# Mutations in a minibinder against a SnoaL-like domain-containing protein from Mycobacteriales

Target sequence: MTDREELVALTIRYATAIDKQQYDLLSTVFTHDAEVDYGEVGHWTGGAEVAEFMAAVHVGAAHTMHRMTNQAIELDGDAAELRTYVDALILAEDGSGANPVGYYDDHAVRTADGWRIARRTYTSVRLVGVSAQ

Starting binder: KKKKKKRKALRKAYKKFIKKMIKVIKKAKGKNSKLAKKLEKLEKKLKKLLKKLEKSKDSDGPISPAEFKELAKDFFRFFIDYMELIEAIKKEQ

Modelled complex:
């Protein structure tokens, strides 16, 4: 895979880890000391703390789907800057939930095991409530 | 045994995150009179959930699978409410 293909795959692996409830995969997404900032929703240091939080939030959901699109990538050797759009559904058993829409700004670094996110900021554009069907 | 260890770890995580959420809600209540009633309702729900988590008879014993499933569902719904309130606060500022 090219660097660009691997960086796109990295954003998809984040979504896959959450949507398939394979939260241990987040250690292959973030560096050990990554700084992850979702504003007042939360701030975490390290892939392990991110995984812990994502599991705590999502294990009680009935269904989640994170669509990761529009990856804009600026490569500079062993570093990269990414902006990725996210459009997600996170739903309870009765179909109620939320539709967060926003974007990630990621600083990624090449490690011995591949590309990893070292810093992420999430910016919410819109949070839409989803009514039970 | 593996599932039991994961539930124990998640119980500790829920306590940690609920305490953080309560602190954020308390700060937001002082700044947002319009949303204060909704924030107080969510704070009370989170405090009740935290109390359930802290009253385990056995600090190393498992929460039953059924109790854990209900706790996880409650936390998920409260977190949705939390996200919505945080968004509403941002729009008012």
């Amino acid at each position: 895979m090219t660097d660009r293909e691997e960086l796109v795959a990295l954003t998809i692996r984040y979504a896959t880890a959450i949507d398939k409830q394979q939260y241990d995969l987040l250690s292959t997404v973030f560096t050990h000391d990554a700084e992850v900032d979702y504003g007042e929703v939360g701030h975490w240091t390290g892939g392990a703390e991110v995984a812990e939080f994502m599991a705590a939030v999502h294990v009680g959901a009935a269904h989640t789907m994170h669509r990761m699109t529009n990856q804009a990538i600026e490569l500079d050797g062993d570093a990269a800057e990414l902006r990725t759009y996210v459009d997600a559904l996170i739903l309870a058993e009765d179909g109620s939930g939320a539709n967060p829409v926003g974007y990630y700004d990621d600083h990624a670094v090449r490690t011995a095991d591949g590309w990893r996110i070292a810093r992420r900021t999430y910016t919410s554009v819109r949070l839409v409530g989803v009514s039970a069907q | 045994k593996k599932k039991k260890k994961k539930r124990k770890a998640l119980r500790k995580a829920y306590k940690k995150f609920i305490k953080k959420m309560i602190k954020v809600i308390k700060k937001a209540k002082g700044k947002n009179s319009k949303l204060a009633k909704k924030l107080e309702k969510l704070e009370k729900k989170l405090k009740k959930l935290l109390k359930k988590l802290e009253k385990s008879k056995d600090s190393d014993g498992p929460i039953s699978p059924a109790e854990f499933k209900e706790l996880a569902k409650d936390f998920f719904r409260f977190f949705i409410d939390y996200m919505e309130l945080i968004e509403a606060i941002k729009k008012e500022q």

All structures and outcomes here were computed from modelled interfaces rather than measured.

## F68V, K69R and M83H

These mutations lay in the binder's third helix, where Met83 rested against target Leu127, while Phe68 and Lys69 had no regular partner. Computed binding fell sharply, so the starting design remained the baseline, the best design so far. The variant could not be placed reliably on the target, leaving no contacts to explain the loss.

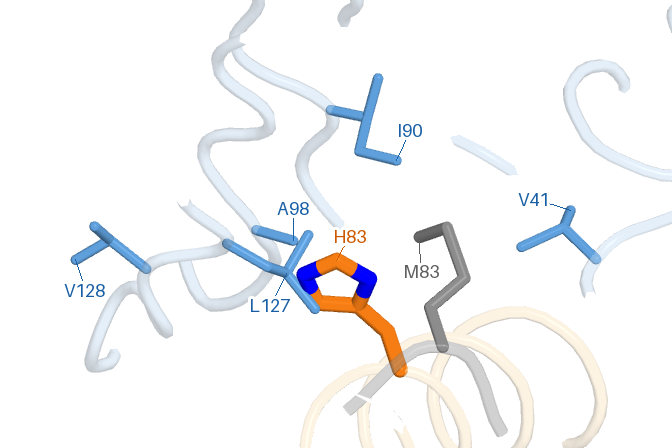
M83H near target Val41, Ile90 and Leu127, with the variant overlaid on the earlier pose (old side chain gray, new orange, target blue). In every panel, a dashed line is a polar contact in that particular model; a bond that most other predictions lack is treated as absent in the text.

## F17T, F79Y and E87F

In the binder's first helix, Phe17 touched Glu52, Phe53 and Ala56 of a target helix. Binder Phe79 met target Val41, Phe53 and Val57, and Glu87 hydrogen-bonded to target Ser124 and touched Leu127. The variant was predicted to destabilize the complex and was dropped. Thr17 retained only target Phe53, Tyr79 lost Val41, and Phe87 lay along the strand from Ser124 to Arg126. Thinner nonpolar packing and the missing hydrogen bond may both have contributed.

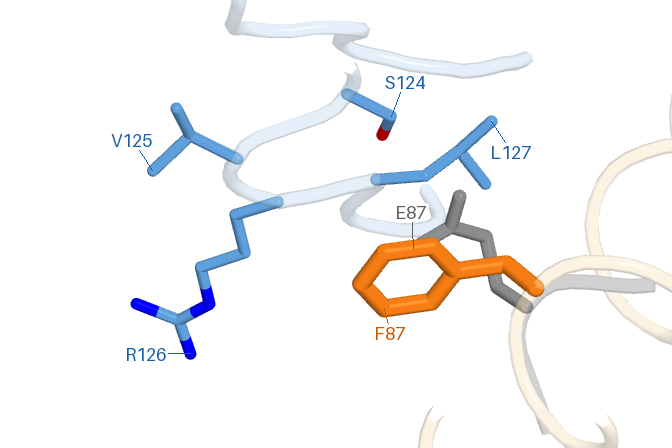
E87F beside target Ser124, Val125, Arg126 and Leu127.

## F17N and A72H

Binder Phe17, on the target helix, was replaced together with Ala72, which only grazed the target loop at Val59 and Gly60. Computed binding went down, and the baseline stood. Asn17 hydrogen-bonded to target Trp44 and His72 leaned on Gly60, but binder Tyr14 lost its hydrogen bond to target Ala56, and Lys16 its salt bridge to Glu52. A small amide was probably a poor substitute for a broad aromatic face.

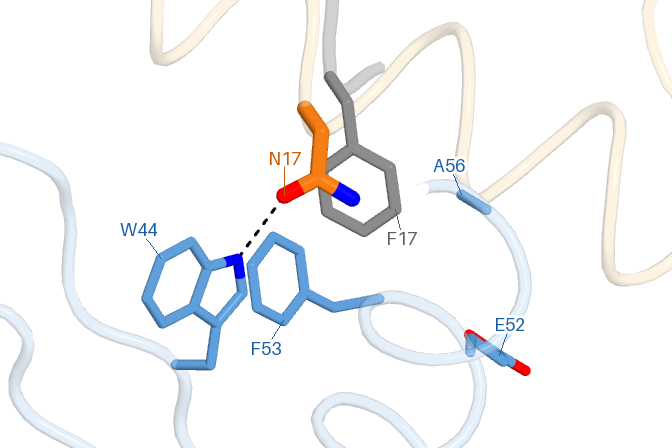
F17N among target Trp44, Glu52, Phe53 and Ala56.

## Y14F and F79Q

Binder Tyr14 lay against target Ala56 and hydrogen-bonded to its backbone, while Phe79 covered the target's Val41, Phe53 and Val57. The variant was expected to be a much weaker binder and was set aside. No dependable binding pose emerged. Putting a polar glutamine against a hydrophobic patch was a plausible cause, although the hydroxyl of Tyr14 had gone too.

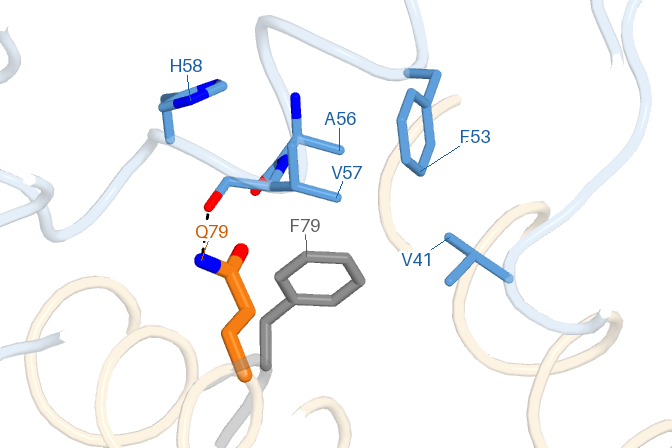
F79Q with target Val41, Phe53 and Val57.

## Y14M, A72G and E84L

Binder Tyr14 contacted target Ala56, Ala72 skimmed Val59 and Gly60, and Glu84 rested on Leu127. Together the mutations were predicted to stabilize the complex, and all were carried into a new baseline.

Met14 settled on target Val59, as did binder Phe68, while Gly72 still made little contact. Leu84 extended along target Leu127, Val128 and Gly129. Leucine likely suited this nonpolar strand better than a carboxylate, which is costly to strip of water, but its contribution was not isolated.

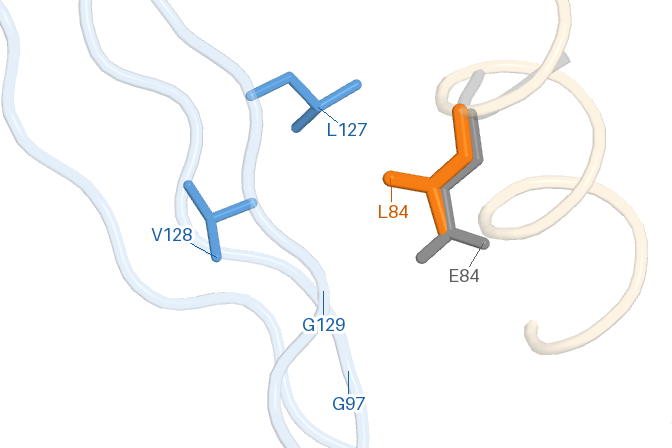
E84L against target Leu127, Val128 and Gly129.

## K16L, F75W and F79L

Binder Lys16 formed a salt bridge with target Glu52, Phe75 covered Ala56 and Val57, and Phe79 occupied the adjoining hydrophobic patch. Computed binding dropped steeply, and none of the mutations was kept. Trp75 added target Val59 and a hydrogen bond to the Ala56 backbone, but Leu16 lost touch with the target and Leu79 reached only Val57. The larger ring apparently could not offset a lost charge pair and a less fully covered patch.

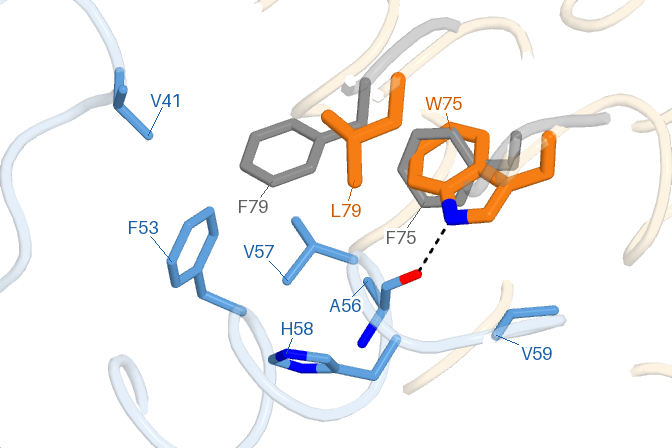
F75W and F79L near target Val41, Phe53, Ala56, Val57 and Val59.

## M14L and F79W

Binder Met14 sat on target Val59, and Phe79 spanned Val41, Phe53 and Val57. The pair was predicted to destabilize the complex greatly, leaving the baseline unchanged. Leu14 shifted to target Ala56, and Trp79 missed Val41 despite its size. Every replacement of Phe79 with a reliable pose had lost that valine, suggesting that shape mattered as well as hydrophobicity.

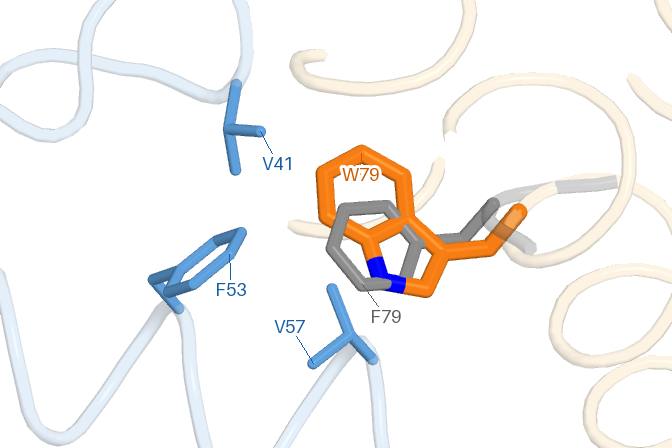
F79W facing target Val41, Phe53 and Val57.

## L10I, L71F and F75M

Binder Leu10 touched target Ala55 and Ala56, Phe75 touched Ala56 and Val57, and Leu71 had no consistent partner. This variant was expected to bind far more weakly and was discarded. Neither Ile10 nor Phe71 engaged the target steadily, and Met75 merely brushed the ring's former partners. The likely cost was looser packing along the target helix.

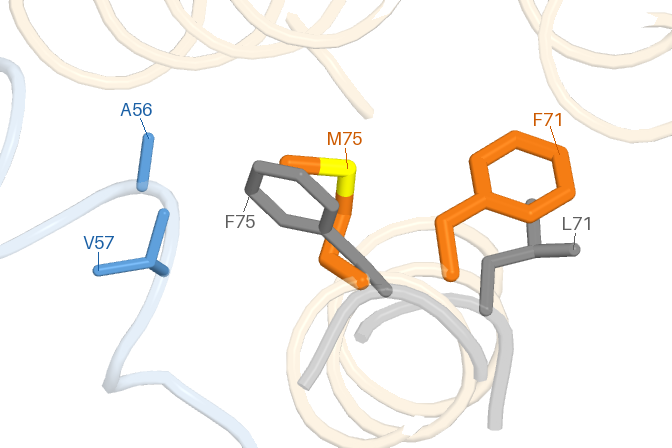
F75M and L71F with target Ala56 and Val57.

## F76Q and E87M

Binder Phe76 nestled among target Gly60, Ala61, Ile90, Leu91 and Ala92, and Glu87 hydrogen-bonded to Ser124 beside Leu127. Computed binding decreased, so the baseline was retained. Gln76 hydrogen-bonded to the target's Leu91 backbone but let go of Gly60 and Ile90. Met87 kept its neighbours without the hydrogen bond. Each swap seemed to mismatch its site, one bringing polarity to a nonpolar hollow, the other removing it beside a serine.

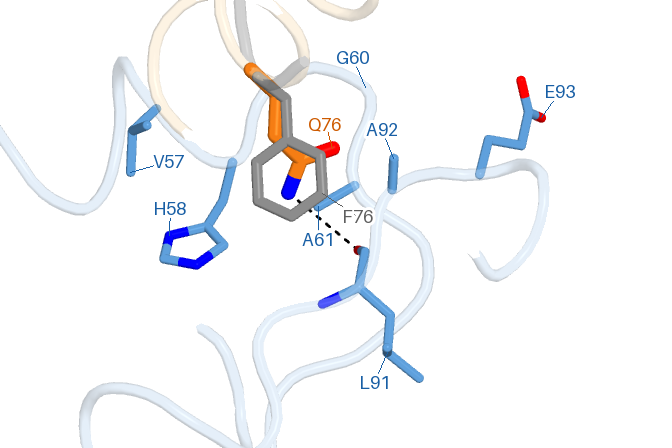
F76Q near target Gly60, Ala61, Leu91 and Ala92.

## A13V, F17L and Y82I

In the baseline, binder Ala13 touched target Glu52, Phe17 touched Phe53, and Tyr82 lay against Glu40, hydrogen-bonding to its backbone. The variant was expected to be a weaker binder and was not pursued. Val13 added target Ala56 and Leu17 held Phe53, but Ile82 made no lasting contact, and binder Lys16 lost its salt bridge. Isoleucine presumably lacked the reach and hydroxyl that had linked Tyr82 to the target loop.

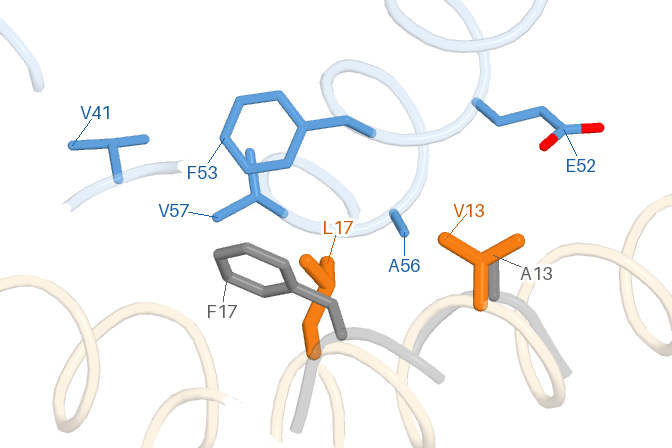
A13V and F17L by target Glu52, Phe53 and Ala56.

## R77A and I86V

Binder Arg77 paired with Asp94 in a target loop, and Ile86 rested on target Glu40. The mutations were predicted to destabilize the complex severely and were rejected. Val86 still touched Glu40, whereas Ala77 had no partner, and the salt bridge from binder Lys73 to target Glu93 also vanished. This pointed to the value of positive charge opposite that acidic loop, though the shorter Val86 may have contributed.

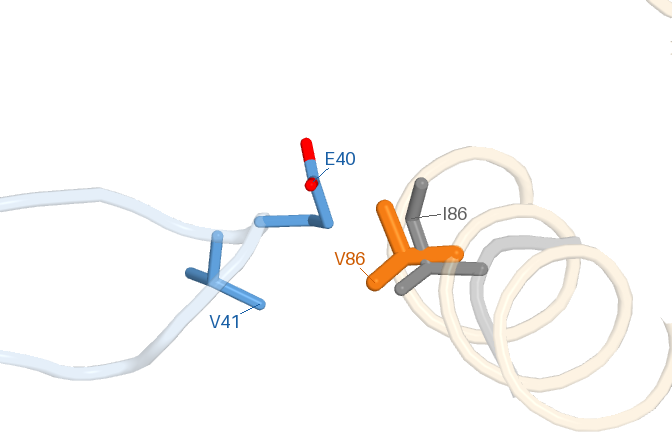
I86V next to target Glu40 and Val41.

## L10I and Y82V

Binder Leu10 lay on target Ala55 and Ala56, while Tyr82 bonded to the Glu40 backbone. Computed binding declined, and the baseline stayed. This time Ile10 kept both target alanines and added Val59, but Val82 fell out of contact. The loss of the tyrosine therefore looked the likelier cause.

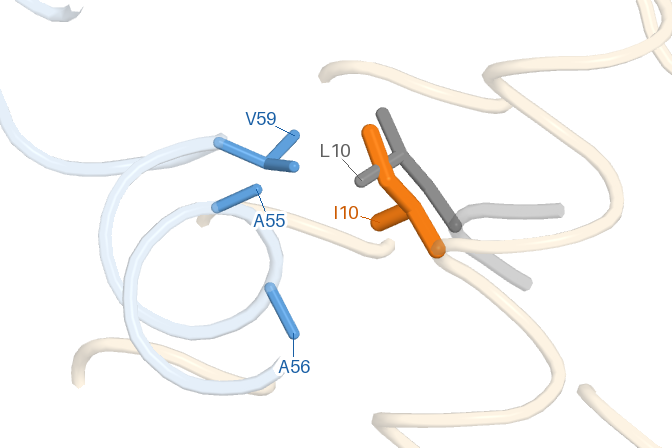
L10I alongside target Ala55, Ala56 and Val59.

## L10H, I80K and Y82L

Besides Leu10 on the target helix and Tyr82 at target Glu40, this variant replaced binder Ile80, which touched target Ile90, Gly97 and Ala98. It was expected to be a far weaker binder and was dropped. His10 met target Ala55 and Val59, Lys80 retained only Gly97, and Leu82 found no partner. A charge beside nonpolar strand residues may have compounded the missing tyrosine.

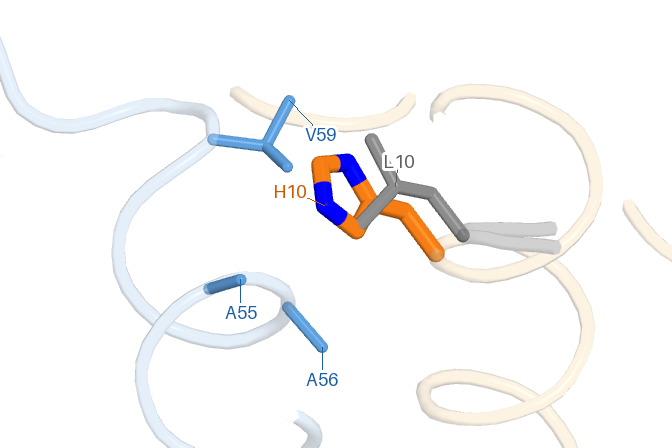
L10H with target Ala55, Ala56 and Val59.

## G72H, M83I and L84V

Binder Gly72 sat just off target Val59 and Gly60, Met83 lightly brushed Val41, Ile90, Ala98 and Leu127, and Leu84 covered Leu127 through Gly129. Computed binding went down greatly, and the baseline held. His72 touched target Val59 and hydrogen-bonded to the Ala56 backbone, but binder Met14 and Phe68 lost Val59, suggesting crowding. Ile83 and the shortened Val84 each rested only on target Leu127.

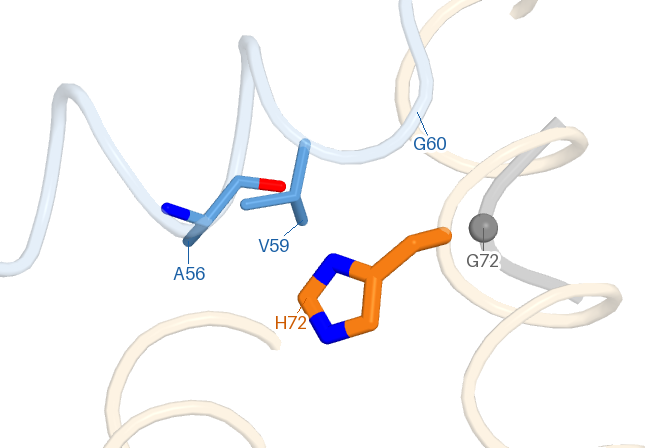
G72H close to target Ala56, Val59 and Gly60.

## F17W, F76M and Y82N

Three binder aromatics changed: Phe17 on target Phe53, Phe76 between the target's Gly60 loop and Ile90 strand, and Tyr82 at Glu40. The variant was predicted to destabilize the complex strongly and was not kept. Trp17 held target Phe53 and hydrogen-bonded to the Val41 backbone, Met76 traded Leu91 for Val57, and Asn82 disengaged. Binder Lys16 also lost its salt bridge. Polarity alone apparently could not replace the long ring of Tyr82.

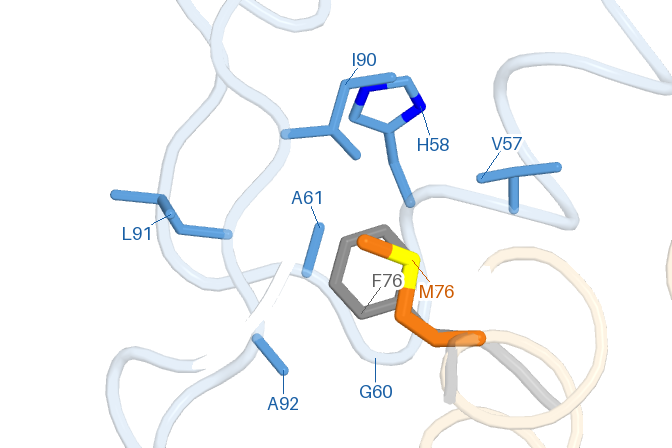
F76M amid target Val57, Gly60, Ala61, Ile90, Leu91 and Ala92.

## F75Y and E87L

Binder Phe75 covered target Ala56 and Val57, and Glu87 met Ser124 and Leu127. Computed binding fell heavily, so neither mutation was adopted. Tyr75 kept the same partners, while Leu87 retained only target Leu127, and binder Lys73 lost Glu93. The missing bond to Ser124 and a hydroxyl in nonpolar surroundings were possible costs, though the contacts did not fully explain so large a fall.

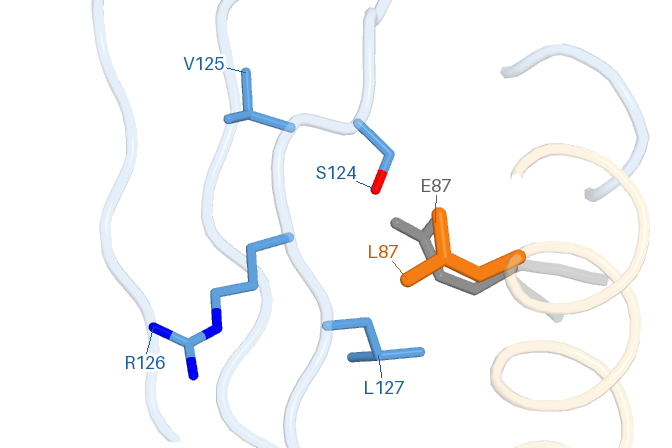
E87L near target Ser124 and Leu127.

## F68Y and F76M

Binder Phe68 leaned on target Val59, and Phe76 filled the hollow between Gly60 and Ile90. The variant was expected to be a much weaker binder, and the baseline remained. Tyr68 stayed on target Val59, and Met76 added His58 but again missed Leu91. Binder Phe79 lost target Phe53, and Lys73 lost Glu93. A flexible methionine may have seated the helix less well than a rigid ring.

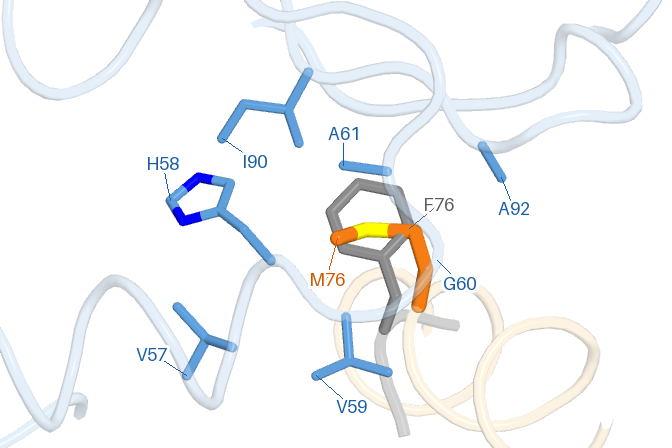
F76M with target His58, Gly60, Ala61, Ile90 and Ala92.

## L46I and K69M

Leu46, in the binder's second helix, had no regular target contact, while Lys69 hydrogen-bonded to the backbone of target Val59. Computed binding went up, and both mutations entered the baseline.

Ile46 stayed off the interface, and Met69 packed against Val59. Binder Phe17 regained target Glu52, Lys20 paired with Glu49, and Met21 reached Phe53, although Ile80 lost Ala98. The lysine's hydrogen bond thus seemed dispensable, with nonpolar cover perhaps suiting the valine better. An indirect effect of Ile46 could not be excluded.

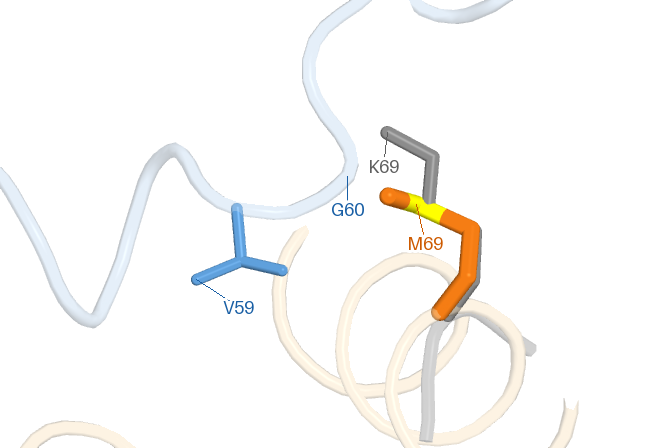
K69M beside target Val59 and Gly60.

## What the predictions favor

The best design carried Y14M, L46I, K69M, A72G and E84L. It had a confidently modelled interface and was expected to be a stronger binder than the starting design.

Final binder: KKKKKKRKALRKAMKKFIKKMIKVIKKAKGKNSKLAKKLEKLEKKIKKLLKKLEKSKDSDGPISPAEFMELGKDFFRFFIDYMLLIEAIKKEQ

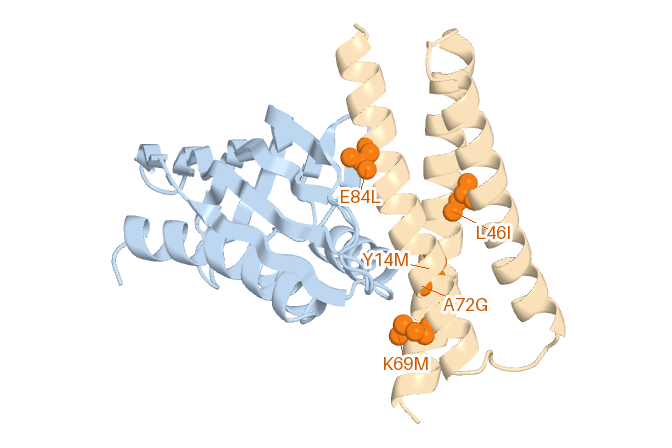
The whole final complex, with the target pale blue, the binder pale orange and side chains that differ from the start as orange spheres.

Because mutations always came in groups, these preferences are inferences. The predictions favor a phenylalanine core on the binder: Phe17 against target Phe53, Phe75 over Ala56 and Val57, Phe76 between the Gly60 loop and Ile90 strand, and Phe79 across Val41, Phe53 and Val57. Around it, they favor nonpolar binder residues at 10, 14, 68 and 69 enclosing target Val59, a tiny residue at 72, Ile80 near target Gly97, and Leu84 along Leu127 to Gly129.

At the rim, they favor binder Lys16 and Lys20 opposite target Glu52 and Glu49, and Lys73 and Arg77 opposite Glu93 and Asp94. Binder Tyr82 supplies hydrogen bonding to the target backbone at Glu40 and Val41, and Glu87 to Ser124.

The changes to avoid are resizing the core phenylalanines or making them polar, adding bulk at 72 or charge at 80, removing the rim charges, and shortening Tyr82. A new hydrogen bond in the core never rescued computed binding when existing packing or salt bridges were lost.